# Reading a minibinder's interface with a DUF4440 protein

The target is a DUF4440 domain-containing protein from Anaeromyxobacter, and the sequence used here may be one domain of it.

Target sequence: MESTQGFGMQEEKAEPALETAWKKFTEAFNRFDAKEVASCWAEDGTLITPSGEVGRGRAGVETAYRHDCETILSGTRSRFDISSVRRLGSELAFLDLDHELQNFRMPDGTTQTMKLHLVVLAKRSGNGWQWLDARPYAFLPKPPSIH

The site combines hydrophobic strand residues, including F104, M106 and M114, with neighboring loops and a proline-rich tail. The binder is a 94-residue minibinder that faces it mainly with helices 3 and 4.

Starting binder: SLSLAEIYSGLAEVAKRAAKKQRKKGNEEKAKEAEKHAKKFKKYAKKAEEGGEKDLPKPGDKFTDELSGLFSLVDPDSEDKEEADRLFWLYMFR

This is the structural model for those sequences.
């Protein structure tokens, strides 16, 4: 039996195959191609959107993502940066990603860049990786003090 | 996270403060417009409390358009603008 490599948490740089999968996902995401986005998930994978919509399986993920295209993603462009990779044995990786949602339209006609976060449990699949579970979150500031 | 009713109540409060500030500036027509928004959002908050969410605006461009009038009445450098932005974000990401 192979021993566990390293001590404590297995934090590593993303391997090339994981980076390739991530780039493919990001490109599909920015094309608003819901079928291509959903194809990045495992067949039994899940997505829970920031609004709480649950997508189960690729078809459910496709539907949930398409709803986001009509709402929070409309007119936007996303940048995803892997901030950490934690290996959970040889077949699983836990990813933390910074999600920069650009051109988010405000009611006054201006745009803002939203700082979001994405957690992904990724599963090895042949030479590549698929998303088992993805949990995007929005980080919003506390209410301002009003005088 | 805030409920839909709390989000609309917050927007009603932003509109009420905007009306007060506009009236202080002598902008009576804008103050009346802000009060109209306050009444609308208070009604939406009550409907949300009563479980009538199906009759309220859905997330997306329609909701954004509904808020544009209110946002035009709020000082862009104010804490009211920050709260309005925050409430909009909470609604869009709920």
């Amino acid at each position: 039996m192979e021993s566990t490599q390293g001590f404590g948490m297995q934090e590593e740089k993303a391997e090339p195959a994981l980076e390739t999968a991530w780039k493919k996902f990001t490109e599909a995401f920015n094309r608003f191609d819901a079928k291509e986005v959903a194809s990045c998930w495992a067949e039994d994978g899940t997505l829970i959107t920031p609004s709480g919509e649950v997508g189960r399986g690729r078809a459910g993920v496709e539907t949930a993502y398409r709803h986001d295209c009509e709402t929070i993603l409309s007119g936007t462009r996303s940048r995803f940066d892997i901030s950490s990779v934690r290996r959970l044995g040889s077949e699983l990786a836990f990813l933390d990603l910074d999600h920069e949602l650009q051109n988010f339209r405000m009611p006054d006609g201006t745009t803002q860049t939203m700082k979001l976060h994405l957690v992904v449990l990724a599963k090895r699949s042949g030479n590549g990786w698929q998303w088992l579970d993805a949990r995007p979150y929005a980080f919003l500031p506390k209410p301002p003090s009003i005088h | 996270s805030l409920s839909l009713a709390e989000i609309y109540s917050g927007l009603a409060e932003v509109a009420k403060r905007a009306a007060k500030k506009q009236r202080k500036k002598g902008n009576e027509e804008k103050a009346k417009e802000a009060e109209k928004h306050a009444k609308k959002f208070k009604k939406y908050a009550k409907k949300a409390e009563e479980g009538g969410e199906k009759d309220l605006p859905k997330p997306g461009d329609k909701f954004t358009d509904e808020l544009s009038g209110l946002f035009s009445l709020v000082d862009p450098d104010s804490e009211d603008k920050e709260e309005a932005d925050r409430l909009f974000w909470l609604y869009m990401f709920r």

Every structure and every effect on binding described here comes from computation, with no experiment behind it. Each candidate makes swaps in the binder and is compared with the parent sequence, the best design up to that point.

## 1. R17K/F71L

Problem: What does R17K/F71L, in helices 1 and 3, do to the starting design?

Solution: The candidate is a much poorer predicted binder and cannot be placed reliably on the target. R17 has no lasting contact to lose, whereas F71 rests against target P107 and D108. Aromatic rings stack well on proline, so losing the ring is the likelier cause.

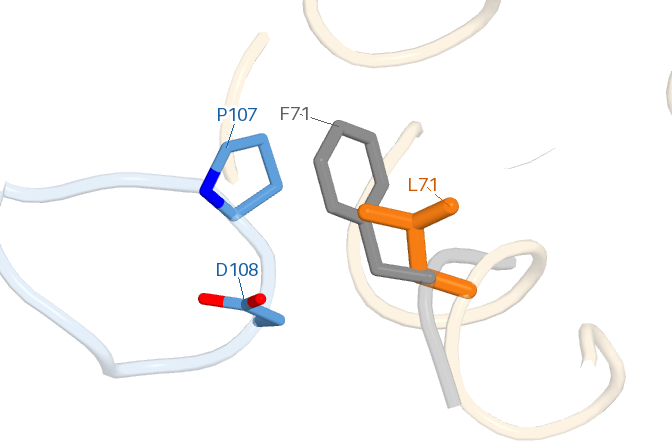
F71L beside target P107 and D108, with the old side chain in gray, the new one in orange and target residues in blue. Each close-up shows one of several predicted models, with close polar atoms joined by dashes; the text counts only contacts that most of the models share.

## 2. K58R/L67N

Problem: How does K58R/L67N, in a loop and helix 3, fare?

Solution: The predicted effect is strongly negative, and no dependable binding mode emerges. K58 makes no regular target contact, but L67 lies against target P107. Polar asparagine is probably a poor partner for that nonpolar ring.

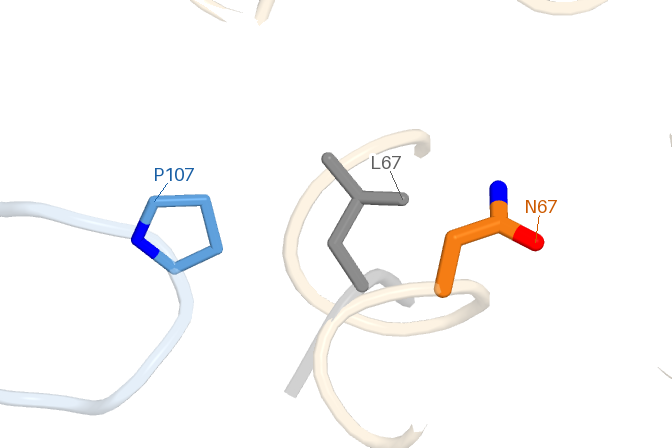
L67N with target P107.

## 3. D80E/E83D

Problem: What happens with D80E/E83D, which exchanges two acids in helix 4?

Solution: This is a better predicted binder and becomes the parent sequence. Position 80 has no persistent contact either way, and D83 touches target P144 as E83 does. Binder R86 and L87 now also reach P144, while L2 meets target P143. The tail may settle more closely against the binder, though neither swap can be credited alone.

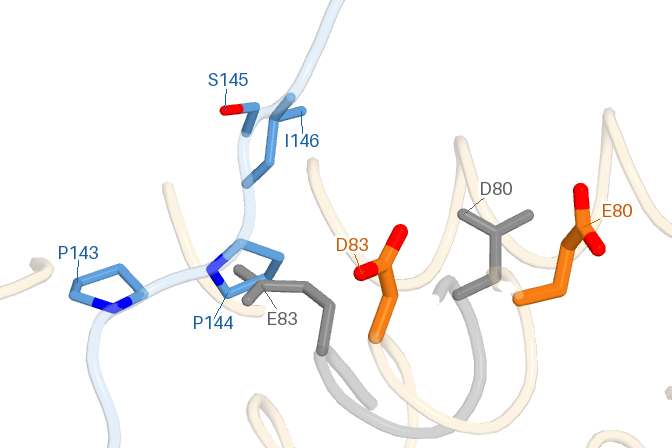
E83D and D80E near target P143, P144, S145 and I146.

## 4. T64Y/F93A

Problem: How does the new parent sequence respond to T64Y/F93A, in helices 3 and 4?

Solution: The result is a far poorer predicted binder whose position is uncertain. In the parent, T64 sits against target R105 and P107, and F93 covers target I72, F104, M114, A138 and L140. Alanine would leave much of that hydrophobic patch bare, and tyrosine may crowd the space threonine occupies.

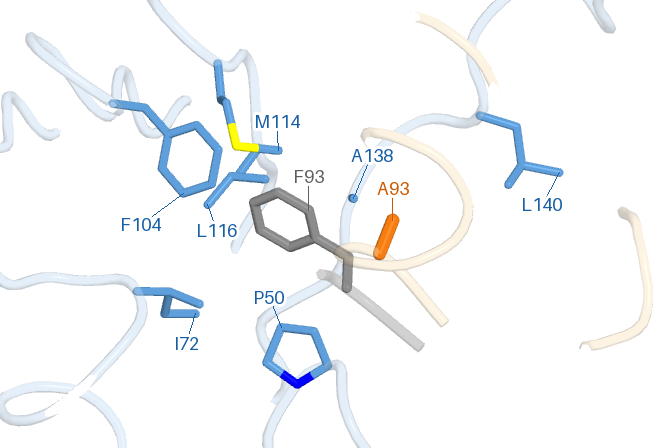
F93A among target residues including I72, F104, M114, A138 and L140.

## 5. R86S/M92L

Problem: What follows from R86S/M92L, both in helix 4?

Solution: The predicted effect is large and negative. L92 keeps methionine's contact with target F104. S86 retains target P141 and hydrogen-bonds to the K142 backbone, but gives up P144. Binder L2, T64 and W89 also lose target P143, P107 and M106, respectively. New hydrogen bonds to target S145 and the P107 backbone apparently cannot make up for the lost packing.

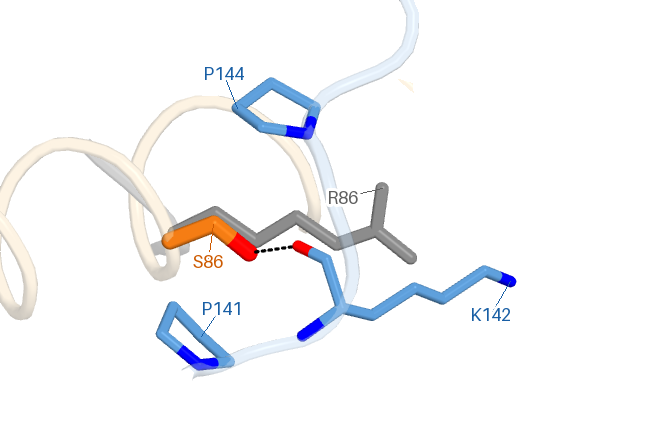
R86S with target P141, K142 and P144.

## 6. F71W/L90I

Problem: Where does F71W/L90I, in helices 3 and 4, take the design?

Solution: The predicted effect is positive, and both swaps join the parent sequence. W71 keeps the contacts with target P107 and D108, plausibly covering them better with its broader ring. I90 holds target P143 but lets go of L140. Elsewhere, binder P59 meets target T71 and D61 hydrogen-bonds to target S74, while F93 loses target M114. Either swap could be responsible for the gain.

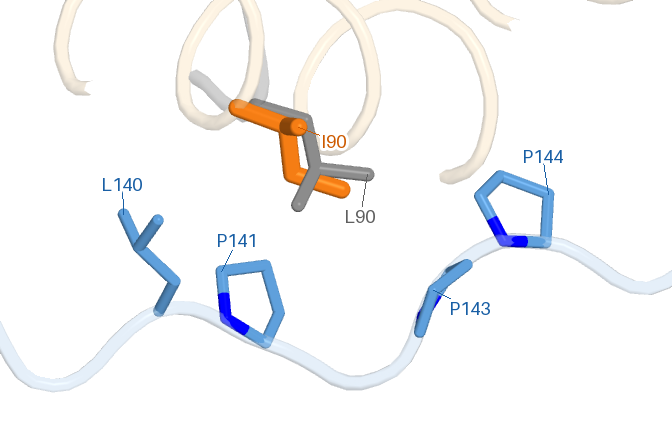
L90I with target L140, P141, P143 and P144.

## 7. K81W/R86Q

Problem: What is the effect of K81W/R86Q in helix 4?

Solution: It yields a much poorer predicted binder. K81 forms a salt bridge with target D108, which uncharged tryptophan cannot replace. Q86 stays on target P144 but leaves P141, and binder L2, E13 and D83 lose contacts with the tail. Added packing by W89 and F93 on the target's strands seems too little to compensate.

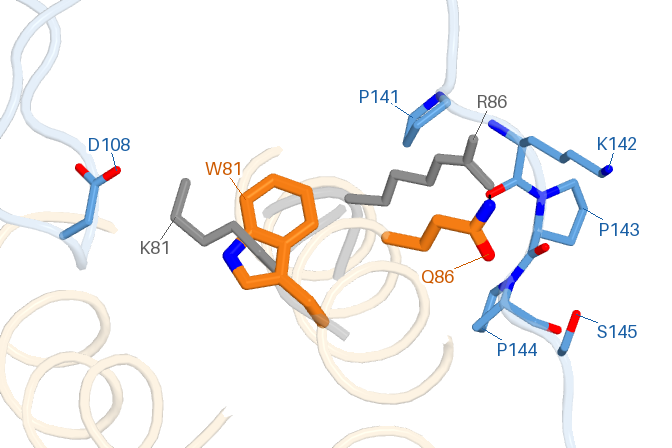
R86Q and K81W with target D108 and the stretch from P141 to S145.

## 8. D61L/W71D

Problem: How does D61L/W71D, both in helix 3, compare?

Solution: The predicted effect is sharply negative, leaving no trustworthy model of the complex. In the parent, D61 hydrogen-bonds to target S74 and engages target R105 through a salt bridge and a backbone hydrogen bond. A leucine side chain offers no polar group for this. D71 meanwhile removes the ring from target P107 and may repel target D108.

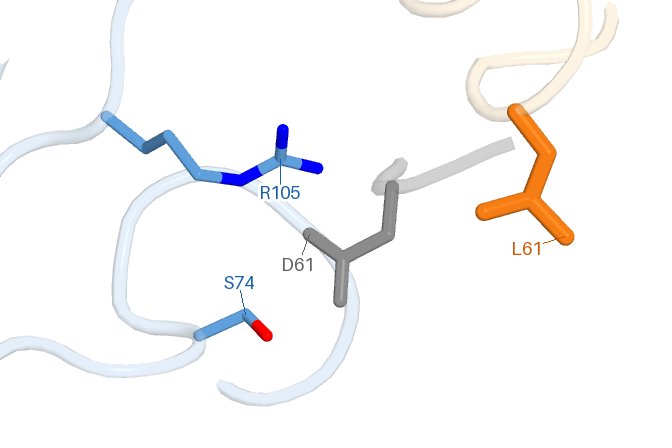
D61L with target S74 and R105, the variant laid onto the earlier design's pose.

## 9. P59T/W71I

Problem: What about P59T/W71I, in a loop and helix 3?

Solution: Again the candidate is a far poorer predicted binder, with no reliable placement. P59 normally touches target T71, and threonine may loosen the binder's loop. Isoleucine keeps position 71 hydrophobic but lacks a flat face for target P107. Together with the leucine and aspartate candidates, this suggests that the aromatic ring matters.

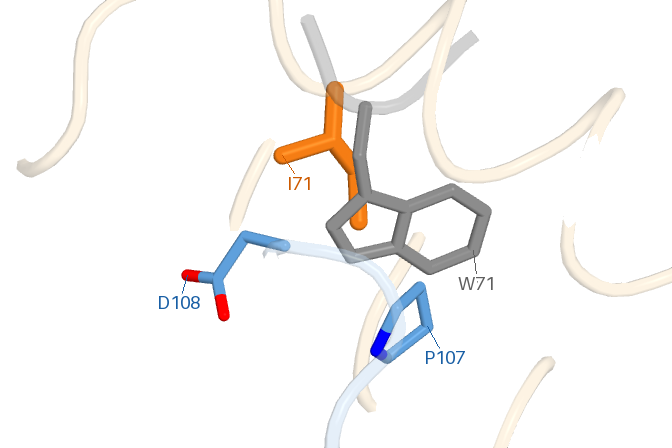
W71I with target P107 and D108.

## 10. D61Q/K81R

Problem: What does D61Q/K81R change in helices 3 and 4?

Solution: This is a poorer predicted binder. R81 preserves the salt bridge to target D108. Q61 still touches target R105, but without aspartate's salt bridge or its hydrogen bonds to R105 and S74, which probably explains the decline. Binder M92 also loses target I72, while F93 regains target M114.

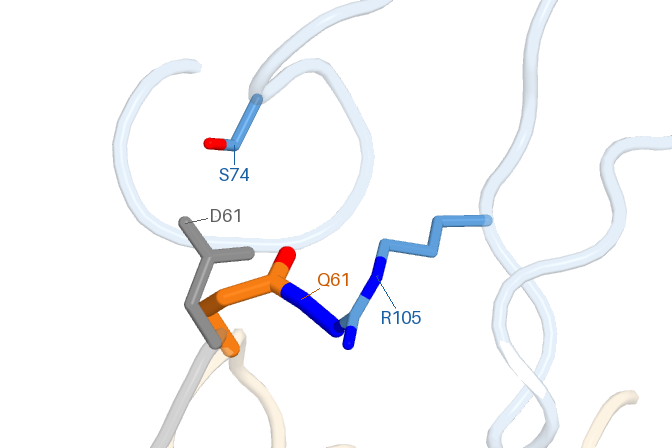
D61Q with target S74 and R105.

## 11. L67Q/R86M

Problem: How does L67Q/R86M, in helices 3 and 4, perform?

Solution: The predicted effect is strongly negative. Q67 no longer holds target P107, although binder S68 now touches it. M86 keeps arginine's contacts with target P141 and P144, yet binder L2 and E13 slip off the tail and P59 leaves target T71. Losing leucine's nonpolar surface is a plausible cause, but M86 may contribute.

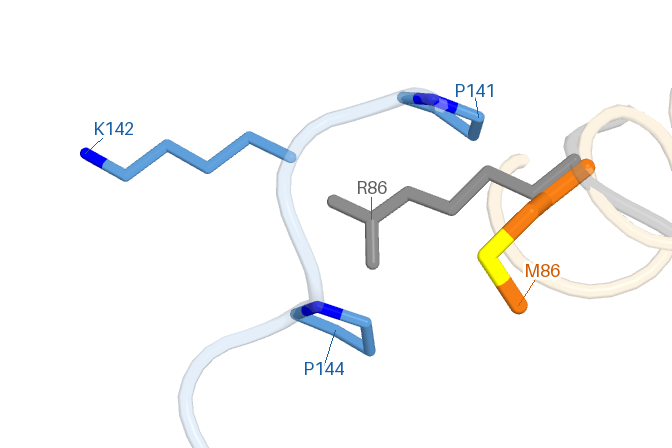
R86M with target P141, K142 and P144.

## 12. D61F/R86M

Problem: What happens when the pairing is D61F/R86M?

Solution: This too is a much poorer predicted binder. F61 lies against target S74 and R105, trading aspartate's polar bonds for simple packing. M86 again keeps target P141 and P144, but binder L2 and I90 lose target P143, and M92 loses target I72. Bulk at position 61 appears to be no substitute for charge.

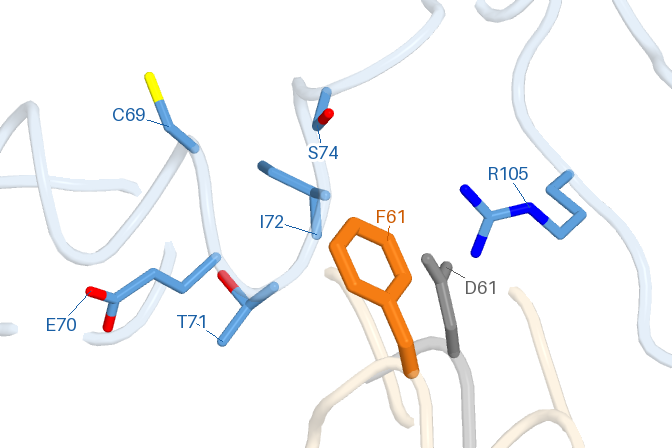
D61F with target S74, R105 and the stretch from C69 to I72.

## 13. L67W/R94H

Problem: What comes of L67W/R94H, in helix 3 and at the binder's C terminus?

Solution: The predicted effect is negative by a wide margin. H94 gives up only a glancing contact with target S51, and W67 still meets target P107. However, binder D61 loses its hydrogen bond to target S74 and its salt bridge to R105, and T64 leaves P107. The large ring may displace helix 3, outweighing W89's new contacts with target F104 and L140.

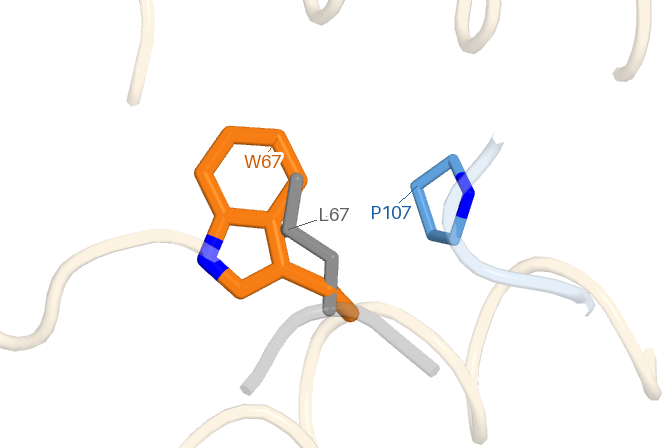
L67W with target P107.

## 14. V14A/D65N

Problem: How does V14A/D65N, in helices 1 and 3, turn out?

Solution: The candidate is a far poorer predicted binder. V14 only grazes target I146, and with alanine both this contact and that of binder E13 disappear. Neutral N65 loses aspartate's salt bridge to target R105, and D61 also loses its salt bridge there and its bond to target S74. The two aspartates may work together to hold R105.

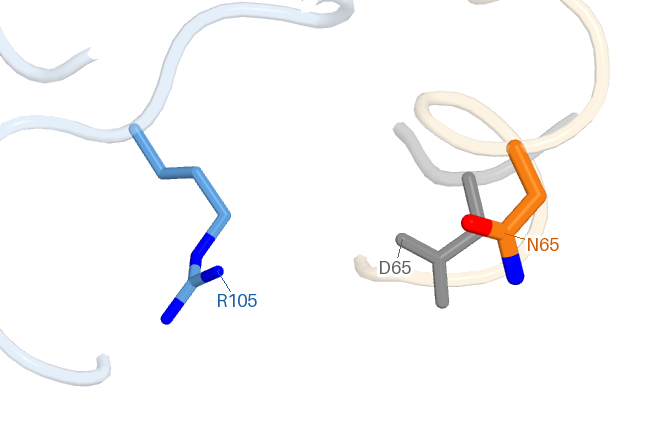
D65N with target R105.

## 15. G10I/F88V

Problem: What does G10I/F88V do in helices 1 and 4?

Solution: The predicted effect is heavily negative, and the binder finds no convincing position. F88 spans target F104, M106 and P107, a surface that valine is probably too small to cover. G10 just brushes target I146, so adding a branched side chain there could also crowd the tail.

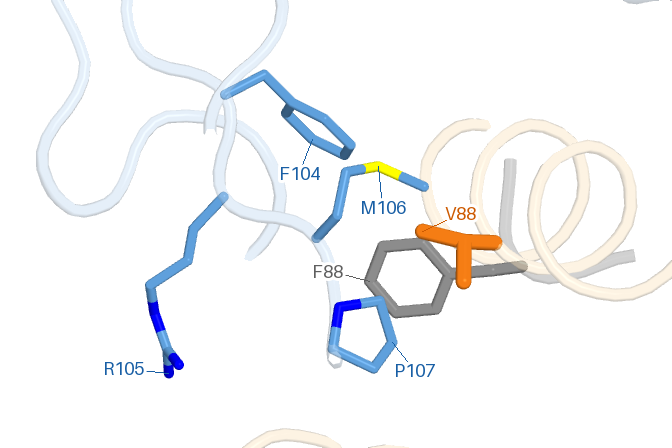
F88V with target F104, R105, M106 and P107, the variant laid onto the earlier design's pose.

## What this target wants

The best design is candidate 6, carrying F71W/D80E/E83D/L90I. It is a far better predicted binder than the start, with a confidently modelled interface.

Final binder: SLSLAEIYSGLAEVAKRAAKKQRKKGNEEKAKEAEKHAKKFKKYAKKAEEGGEKDLPKPGDKFTDELSGLWSLVDPDSEEKEDADRLFWIYMFR

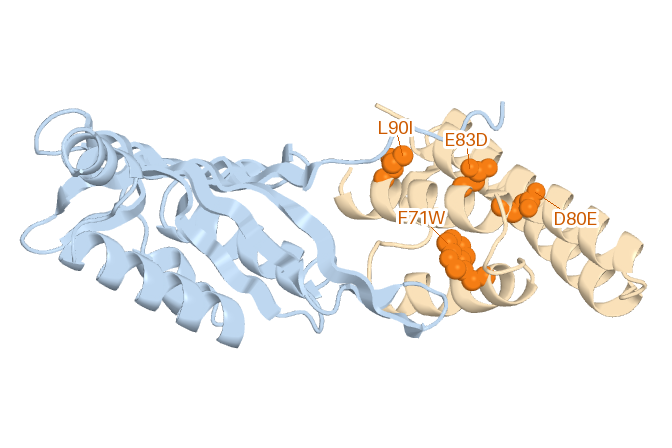
The whole final complex, with the target in pale blue, the binder in pale orange and side chains that differ from the start as orange spheres.

Because the swaps come in pairs, preferences at single positions are inferences. The predictions favor large hydrophobic side chains on helix 4, where binder F88, W89, M92 and F93 cover the target patch around I72, F104, M106, M114 and L140. Around target P107, they favor an aromatic ring at binder position 71, leucine at 67 and a compact threonine at 64.

They also favor complementary charges: aspartates at binder 61 and 65 for target R105, and a positive side chain at 81 for target D108. Along the target's proline-rich tail, the preferred design has D83, R86, L87 and I90, supported by L2 and E13.

The changes to avoid, by these predictions, are shrinking F88 or F93, removing the ring at 71, making 67 polar or very bulky, neutralizing the salt-bridging residues, and replacing R86.